Engineer: An arginine on a helix near the end of the target chain sits where both chains of this antibody Fv meet it. The target is an archaeal transcriptional regulator of the Lrp/AsnC family.

Target sequence: MAKLSKAKRGKKRWIGLMIDQKPISRSILEEKIDETMQGIDWKLYDLVGSDLHTVAILKTSLGDSQEAKDRINSIEGISTLTTSGKIRLVRERLSINK

Starting design: VH: QVQLVQSGAEVKKPGASVKVSCKASGYTFSKLWINWMRQAPGQGLEWMGWILVALAAPTYADKFQGRVTFTLDTSISTAYMELSRLRSDDTAVYYCARIYNRNISTAPLDIWGQGTLVTVSS VL: DVVMTQSPLSLPVTLGQPASISCRSSQSVVEFDGTNDLHWYLQKPGQSPQLLIYEASKRFSGVPDRFSGSGSGTDFTLKISRVEAEDVGVYYCMQGLHLPITFGQGTKLEIK

Backbone model:
Amino acid sequence: MAKLSKAKRGKKRWIGLMIDQKPISRSILEEKIDETMQGIDWKLYDLVGSDLHTVAILKTSLGDSQEAKDRINSIEGISTLTTSGKIRLVRERLSINK
Amino acid sequence: QVQLVQSGAEVKKPGASVKVSCKASGYTFSKLWINWMRQAPGQGLEWMGWILVALAAPTYADKFQGRVTFTLDTSISTAYMELSRLRSDDTAVYYCARIYNRNISTAPLDIWGQGTLVTVSS
Amino acid sequence: DVVMTQSPLSLPVTLGQPASISCRSSQSVVEFDGTNDLHWYLQKPGQSPQLLIYEASKRFSGVPDRFSGSGSGTDFTLKISRVEAEDVGVYYCMQGLHLPITFGQGTKLEIK
């Protein structure tokens, strides 16, 4: 019986990411993230590109949030920008859906 | 060493526009937010909005929506704030500031420009 | 909009004595991870604001240890254990959790 499944039923975290490259396909980005995120449930939302950068939103559980940030920041060219318990706040900070 | 240097003071008539520049140096101007605030003489600080540099994506406080425009010229590491249809109560010192870059969920402002006085008088 | 209320608005202090400034928000400024999106700035006469305390209690680099911050949720305090002449200016609290970002009215600290 996994204690992690009960913790993961709880609260969610929404992490804004920046990718230091020109727009990257969703499948390539997900593959990069999956390589380091073994054992963490995550899902990618909102993928928005500009000429030089890509921004995306990553969902995790509260319990996994700090570990997820640490692993994401270990990926060359990817970093976390902001985190919230509400996707609306992350979208607002990233100026998405205006 | 890390700094934001703003353009010089301006005197404008009501109805005009002003464009204030904010040039970053000593760090890589490519990712995070630049905030704009103003301070009327003898008064407190008022947030006007921010621009996410990575996307050139502005967010404006509702009070300024429709009169203010934030833009960037990343080739010279510079942010701009343009305020149109100026009124006498727009007389203030205008500041740019960046969010402290420690991979955090909060918005502390660690580096501020020196301020730009805009005087609006008839 | 979240209203940030500072008290007192004017704070005359004798050199070497402690000072305390209160900041109260109309809504909680605590992020879900327990981090307070509440920051303190000093604006010395004729200067831009400078960051003193971030996330309620963390001293920014180069800030003397006589400055400390405390509080959580809606009630926050900045303390100066022994006021020095260089501490003169206007102190602002700021919340960054809810847009628009809002500041307190300012507390003017003066040496009497």
């Amino acid at each position: 019986m996994a204690k992690l499944s009960k913790a993961k039923r709880g609260k969610k975290r929404w992490i804004g990411l920046m990718i230091d490259q020109k727009p990257i396909s969703r499948s390539i980005l997900e593959e990069k993230i999956d390589e380091t995120m073994q054992g963490i449930d995550w899902k990618l939302y909102d993928l928005v590109g500009s000429d030089l950068h890509t921004v995306a939103i990553l969902k995790t559980s509260l319990g996994d949030s700090q570990e997820a940030k640490d692993r994401i920041n270990s990926i060359e060219g990817i970093s976390t920008l902001t985190t919230s318990g509400k996707i609306r706040l992350v979208r607002e900070r990233l100026s998405i859906n205006k | 060493q890390v700094q934001l240097v703003q353009s010089g003071a301006e005197v404008k008539k009501p109805g005009a526009s002003v464009k204030v520049s904010c040039k970053a140096s000593g760090y890589t101007f490519s990712k995070l937010w630049i905030n704009w605030m103003r301070q009327a003489p003898g008064q407190g600080l008022e947030w006007m909005g921010w621009i996410l540099v990575a996307l050139a994506a502005p967010t404006y406080a509702d009070k300024f929506q429709g009169r203010v425009t934030f833009t960037l010229d990343t080739s010279i590491s510079t942010a701009y704030m343009e305020l149109s249809r100026l009124r006498s109560d727009d007389t203030a010192v205008y500041y740019c500031a960046r969010i402290y870059n420690r991979n955090i969920s909060t918005a502390p402002l660690d580096i501020w420009g020196q301020g730009t006085l805009v005087t609006v008088s008839s | 909009d979240v209203v940030m209320t500072q008290s007192p608005l004017s704070l005359p202090v004798t050199l070497g004595q402690p000072a305390s400034i209160s900041c109260r928000s109309s809504q909680s400024v605590v992020e879900f991870d327990g981090t307070n999106d509440l920051h303190w700035y000093l604006q010395k006469p004729g200067q831009s604001p400078q960051l003193l305390i971030y996330e309620a209690s963390k001293r920014f680099s180069g800030v003397p240890d006589r400055f400390s911050g405390s509080g959580s949720g809606t009630d926050f305090t900045l303390k100066i254990s022994r006021v020095e002449a260089e501490d003169v200016g206007v102190y602002y609290c700021m919340q960054g959790l809810h847009l628009p970002i809002t500041f307190g009215q300012g507390t003017k600290l003066e040496i009497k």

What surrounds that arginine?

Analyst: Every structure and binding effect discussed here is inferred by computation, not measured. The arginine is target R93. Heavy W33 and heavy W50 lie against it, and light E31 forms a salt bridge with it. The heavy chain also covers target M18, V55 and L94. Binder residues are labelled heavy or light, and numbering runs sequentially along each chain.

Engineer: What does heavy W50E do?

Analyst: Predicted binding is greatly reduced. This CDR-H2 tryptophan rests against target R93, and with glutamate the complex has no reliable placement. An acid might seem a natural partner for arginine, but the broad aromatic face probably offers packing that a carboxylate cannot replace.

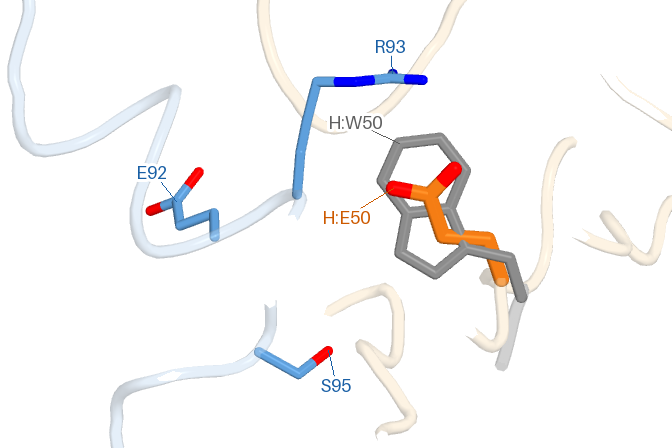
Heavy W50E is shown with target E92, R93 and S95, with the old side chain in gray, the new one in orange and the target residues in blue. Throughout, dashed lines are the polar contacts of just the one model drawn; only those that persist from model to model count as bonds in the text.

Engineer: What about heavy K31F with heavy N103T?

Analyst: Predicted binding is essentially unchanged, so the start is retained. In CDR-H1, phenylalanine keeps lysine's contact with target M18 but gives up its salt bridge to target D20. In CDR-H3, threonine loses asparagine's hydrogen bond to target T80. Heavy S30 gains contact with target H53, so gains and losses may cancel.

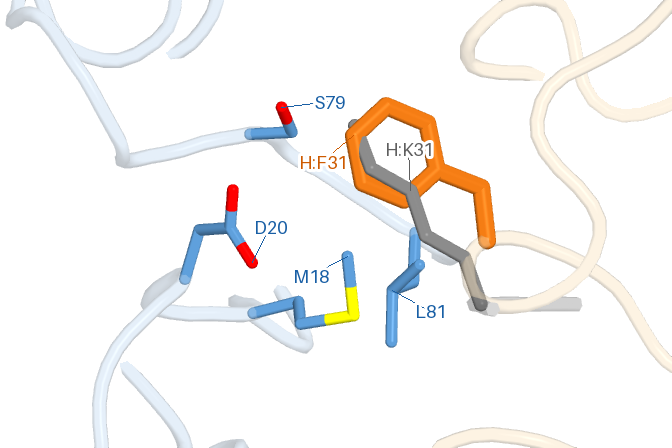
Heavy K31F is shown with target M18, D20, S79 and L81.

Engineer: How does light E31S fare?

Analyst: It is predicted to bind worse. The CDR-L1 glutamate pairs with target R93 and hydrogen bonds to target S84 and the backbone of target G85. Serine is uncharged and probably too short to span that network, though its own contacts are too uncertain to describe.

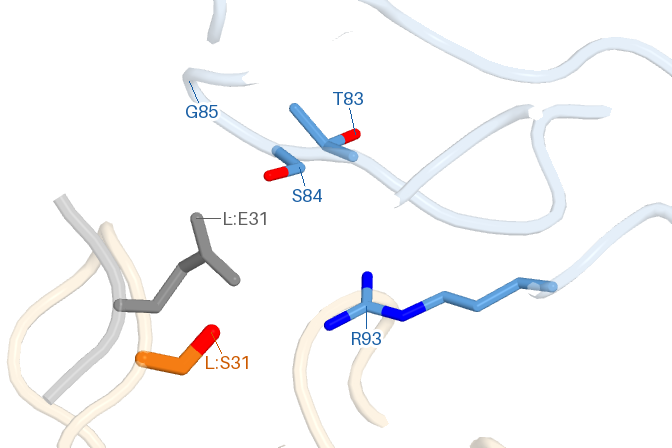
Light E31S appears beside target T83, S84, G85 and R93.

Engineer: And heavy P58Y together with light F32M?

Analyst: That design comes out far behind in the prediction. The proline only grazes target S95, while the phenylalanine lies against target K11, R13 and G85. The edited complex has no dependable structure. Lost aromatic packing or a change in CDR-H2 shape could be responsible, and the two cannot be separated.

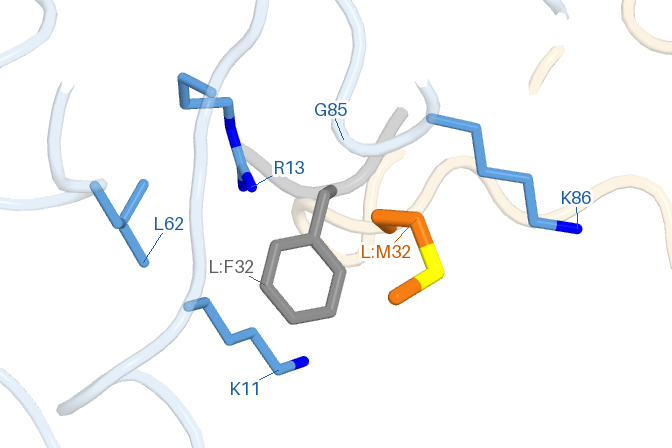
Light F32M is shown with target K11, R13, G85 and K86.

Engineer: What happens with light D33W?

Analyst: It is strongly disfavored by the calculation. The aspartate makes only marginal contact with target R13, and the tryptophan design cannot be placed with confidence, so contacts do not explain the size of the loss. A small acid may suit this basic neighborhood better than a bulky ring.

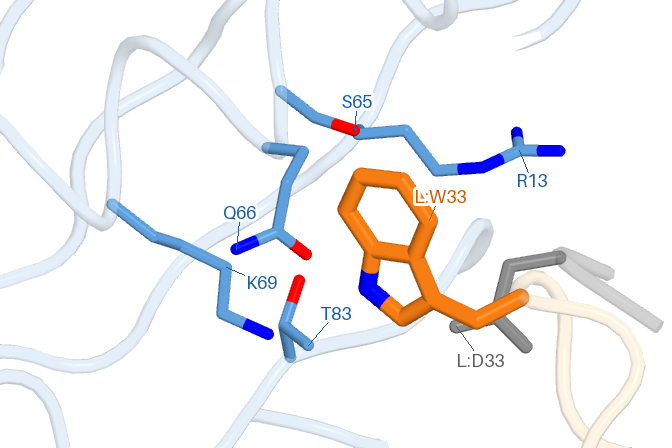
Light D33W appears with target R13, S65, Q66, K69 and T83.

Engineer: What about heavy K31L?

Analyst: It comes out about level in the prediction, and the start remains the best design so far. Leucine keeps the contact with target M18 and drops the salt bridge to target D20, while the backbone of heavy A54 gains a hydrogen bond to target H53. The charge pair appears dispensable here.

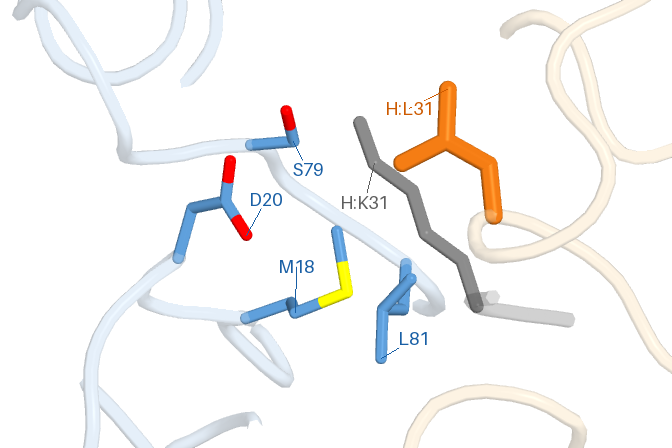
Heavy K31L is drawn beside target M18, D20, S79 and L81.

Engineer: How does heavy A107N compare?

Analyst: Predicted binding is improved, and this becomes the best design so far. The CDR-H3 alanine has no steady target contact, and asparagine only brushes target R93. Nearby, however, heavy I104 now lies against target K69 and T80 and forms a backbone-to-backbone hydrogen bond with target T83. The benefit may be indirect, through the way the loop sits.

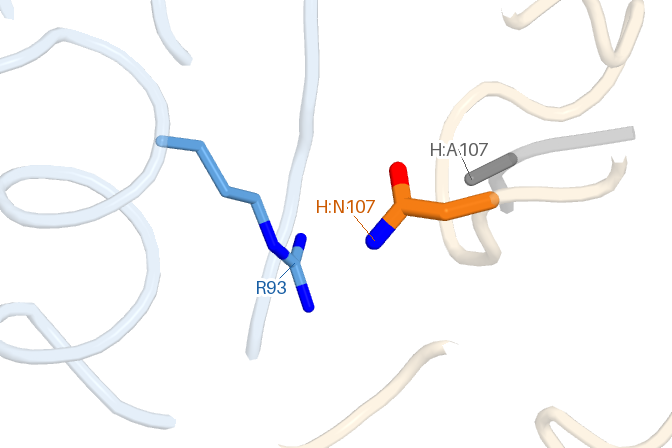
Heavy A107N is shown with target R93.

Engineer: On that background, what do light L97D and light L99K do?

Analyst: The pair is predicted to bind much worse. In CDR-L3, light L99 rests against target E92, which lysine hardly reaches despite its opposite charge. Light position 97 stays peripheral, going from faint contact with target L89 and R93 to faint contact with target K86 and L89. Heavy I104 also loses its packing along target T80, L81 and T82. Charging this nonpolar edge may unsettle the interface, but neither edit can be blamed alone.

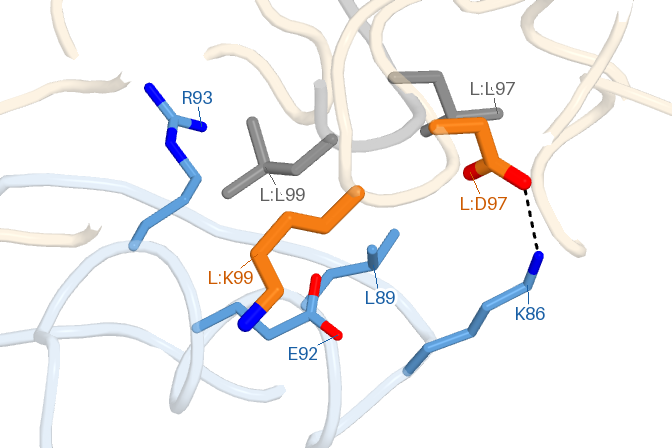
Light L97D and light L99K appear with target K86, L89, E92 and R93.

Engineer: What about heavy A54Y with heavy S105D?

Analyst: Predicted binding is reduced. Tyrosine keeps alanine's contacts with target M18 and H53, reaches target V55 and hydrogen bonds to the backbone of target I19 and T54. Aspartate replaces a loosely engaged serine and forms a salt bridge with target K69. But the backbone hydrogen bond to target S50 goes, and heavy I104 leaves target K69, T80 and L81. The new contacts may not repay what they displace.

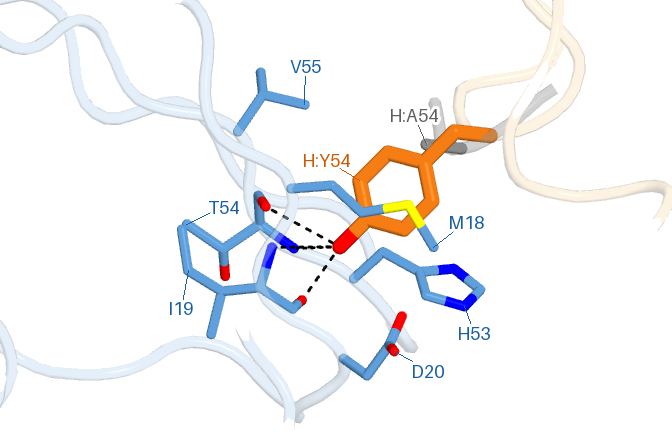
Heavy A54Y is shown among target M18, I19, H53, T54 and V55.

Engineer: How do heavy S30A, heavy K31L and light F32D fare together?

Analyst: They come out ahead in the prediction and are all carried forward. Alanine settles against target H53, which serine only skims, and leucine extends the contact with target M18 to target L81. Light D32 trades phenylalanine's contact with target G85 for a backbone hydrogen bond to target K11. Heavy R102 engages target N73 and T80 as heavy I104 loses packing. Better nonpolar coverage and an acid near a basic stretch could both help, but no single edit earns the credit.

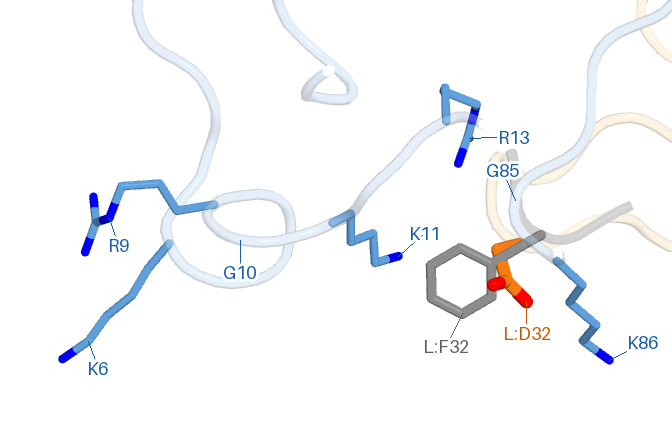
Light F32D is drawn with target K11, R13, G85, K86 and their neighbors.

Engineer: From there, what does heavy L31N do?

Analyst: It falls far behind in the prediction. Leucine lies across target M18 and L81, whereas asparagine makes only glancing contact with them and target S79. Heavy R102 also loses its packing against target T80. Since leucine and asparagine are similar in size, polarity is the likely problem.

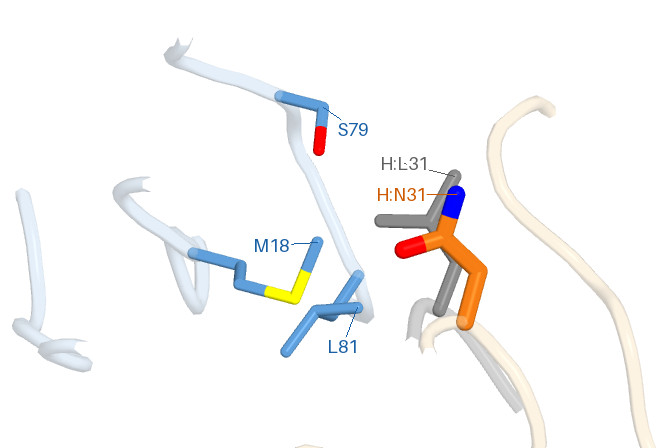
Heavy L31N is shown with target M18, S79 and L81.

Engineer: And heavy L31R?

Analyst: That is predicted to bind worse than the leucine design. Arginine still covers target M18 and L81, presumably with its hydrocarbon stem, which may explain why it costs less than asparagine. The packing between heavy R102 and target T80 is again lost.

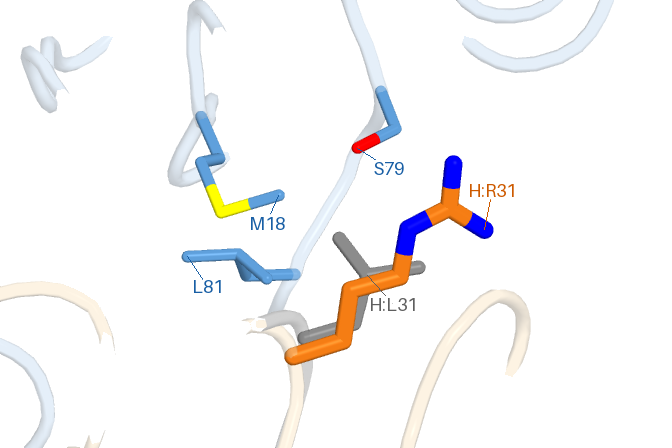
Heavy L31R appears beside target M18, S79 and L81.

Engineer: What about heavy L31Y?

Analyst: It is disfavored by the calculation, so leucine stays. Tyrosine keeps target M18 and hydrogen bonds to target S79, but gives up target L81, and heavy R102 again loses packing against target T80. The added hydrogen bond apparently does not make up for leucine's fit.

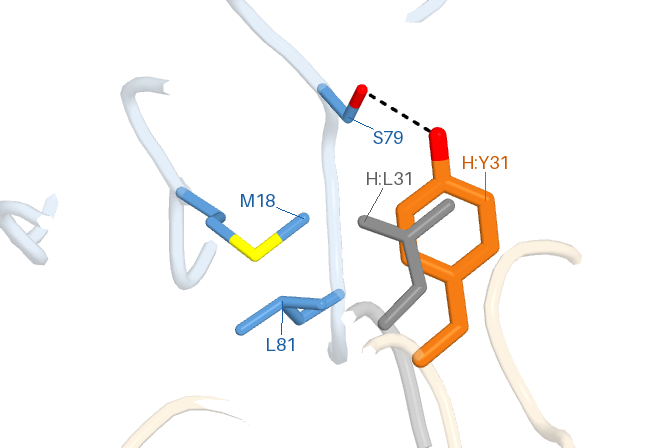
Heavy L31Y is drawn with target M18, S79 and L81.

Engineer: What comes of heavy A30S, heavy A54F and heavy R102T?

Analyst: Predicted binding is sharply reduced. Serine loses alanine's contact with target H53. Phenylalanine spreads over target M18, D20, H53 and V55 but lacks the backbone hydrogen bond to target S50. Threonine loses arginine's hydrogen bonds to target N73 and T80. New hydrogen bonds from heavy N103 and light E31 do not rescue the design. Lost reach at heavy 102 and added bulk at heavy 54 are plausible causes, though neither is isolated.

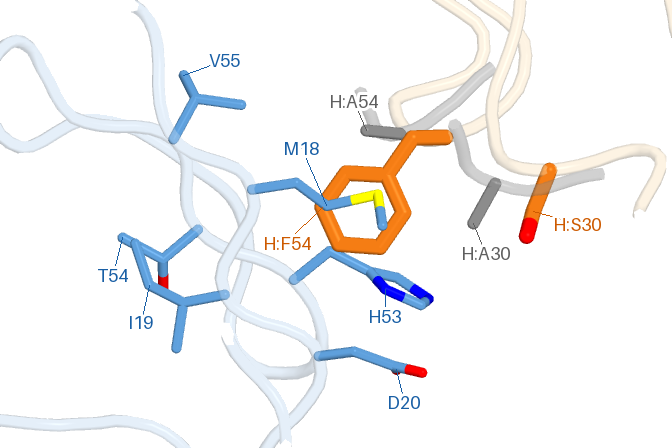
Heavy A54F and heavy A30S appear with target M18, D20, H53 and V55.

Engineer: And heavy L55N with heavy R102K?

Analyst: This design is favored by the calculation and becomes the best design so far. Asparagine keeps leucine's contact with target V55 and adds a hydrogen bond to the backbone of target L94. Lysine keeps the hydrogen bond to target N73 while letting go of target T80. Heavy A54 also gains a backbone-to-backbone hydrogen bond with target H53. Closer anchoring of CDR-H2 may explain the gain, but the result belongs to the pair.

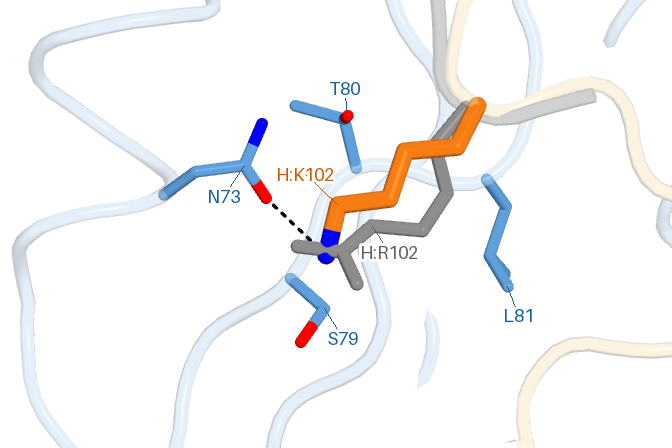
Heavy R102K is shown with target N73, S79, T80 and L81.

Engineer: What does light L99Y do?

Analyst: It is predicted to bind far worse, and leucine is kept. Leucine sits against target E92, while tyrosine scarcely meets it. Heavy A54 loses its backbone bond with target H53, and light D32 leaves target G85. Light D32 gains a backbone hydrogen bond to target K11 and light D33 a salt bridge with target R13, which suggests the larger ring shifts the wider interface.

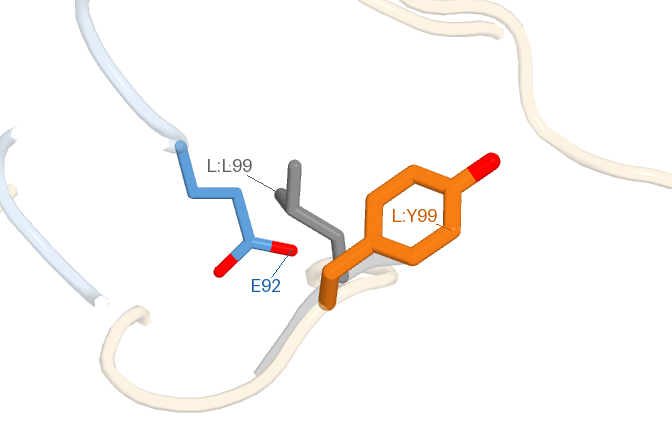
Light L99Y appears beside target E92.

Engineer: Which design is best overall?

Analyst: The one carrying heavy S30A, K31L, L55N, R102K and A107N with light F32D. It is predicted to bind far better than the start, and its interface is modelled with confidence.

Final design: VH: QVQLVQSGAEVKKPGASVKVSCKASGYTFALLWINWMRQAPGQGLEWMGWILVANAAPTYADKFQGRVTFTLDTSISTAYMELSRLRSDDTAVYYCARIYNKNISTNPLDIWGQGTLVTVSS VL: DVVMTQSPLSLPVTLGQPASISCRSSQSVVEDDGTNDLHWYLQKPGQSPQLLIYEASKRFSGVPDRFSGSGSGTDFTLKISRVEAEDVGVYYCMQGLHLPITFGQGTKLEIK

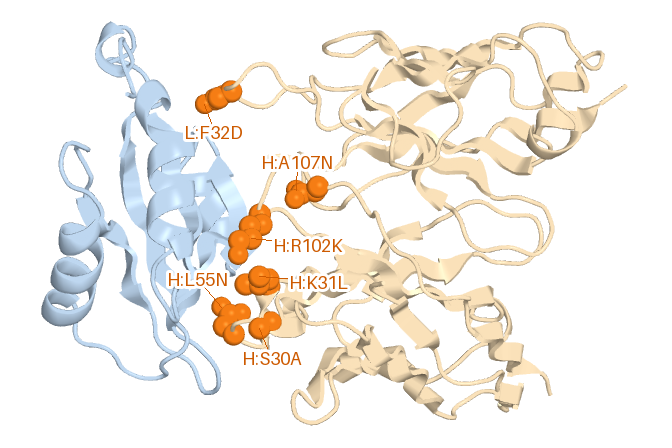
The whole final complex is shown with the target in pale blue, the binder in pale orange and the side chains that differ from the start as orange spheres.

Engineer: What does this target want from a binder?

Analyst: The predictions favor surrounding target R93 with aromatic faces at heavy W33 and heavy W50 and a long acid at light E31, though the case for heavy W33 rests on contacts alone. They favor nonpolar contact with target M18 and L81 from heavy 31, where leucine beats asparagine, arginine and tyrosine but only ties with lysine in the starting design. Leucine also suits light 99, against target E92.

Around that core, the favored design has small residues at heavy 30 and 54, an asparagine at heavy 55 bonding to the target backbone, a long hydrogen bond donor at heavy 102 reaching target N73, and an acid at light 32. Support for those comes from combined edits, whereas asparagine at heavy 107 improves predicted binding on its own.

The predictions argue against stripping the partners of target R93, charging both CDR-L3 leucines, or putting large rings at light 33, light 99 and possibly heavy 54. An added salt bridge or hydrogen bond needs weighing against the contacts lost elsewhere.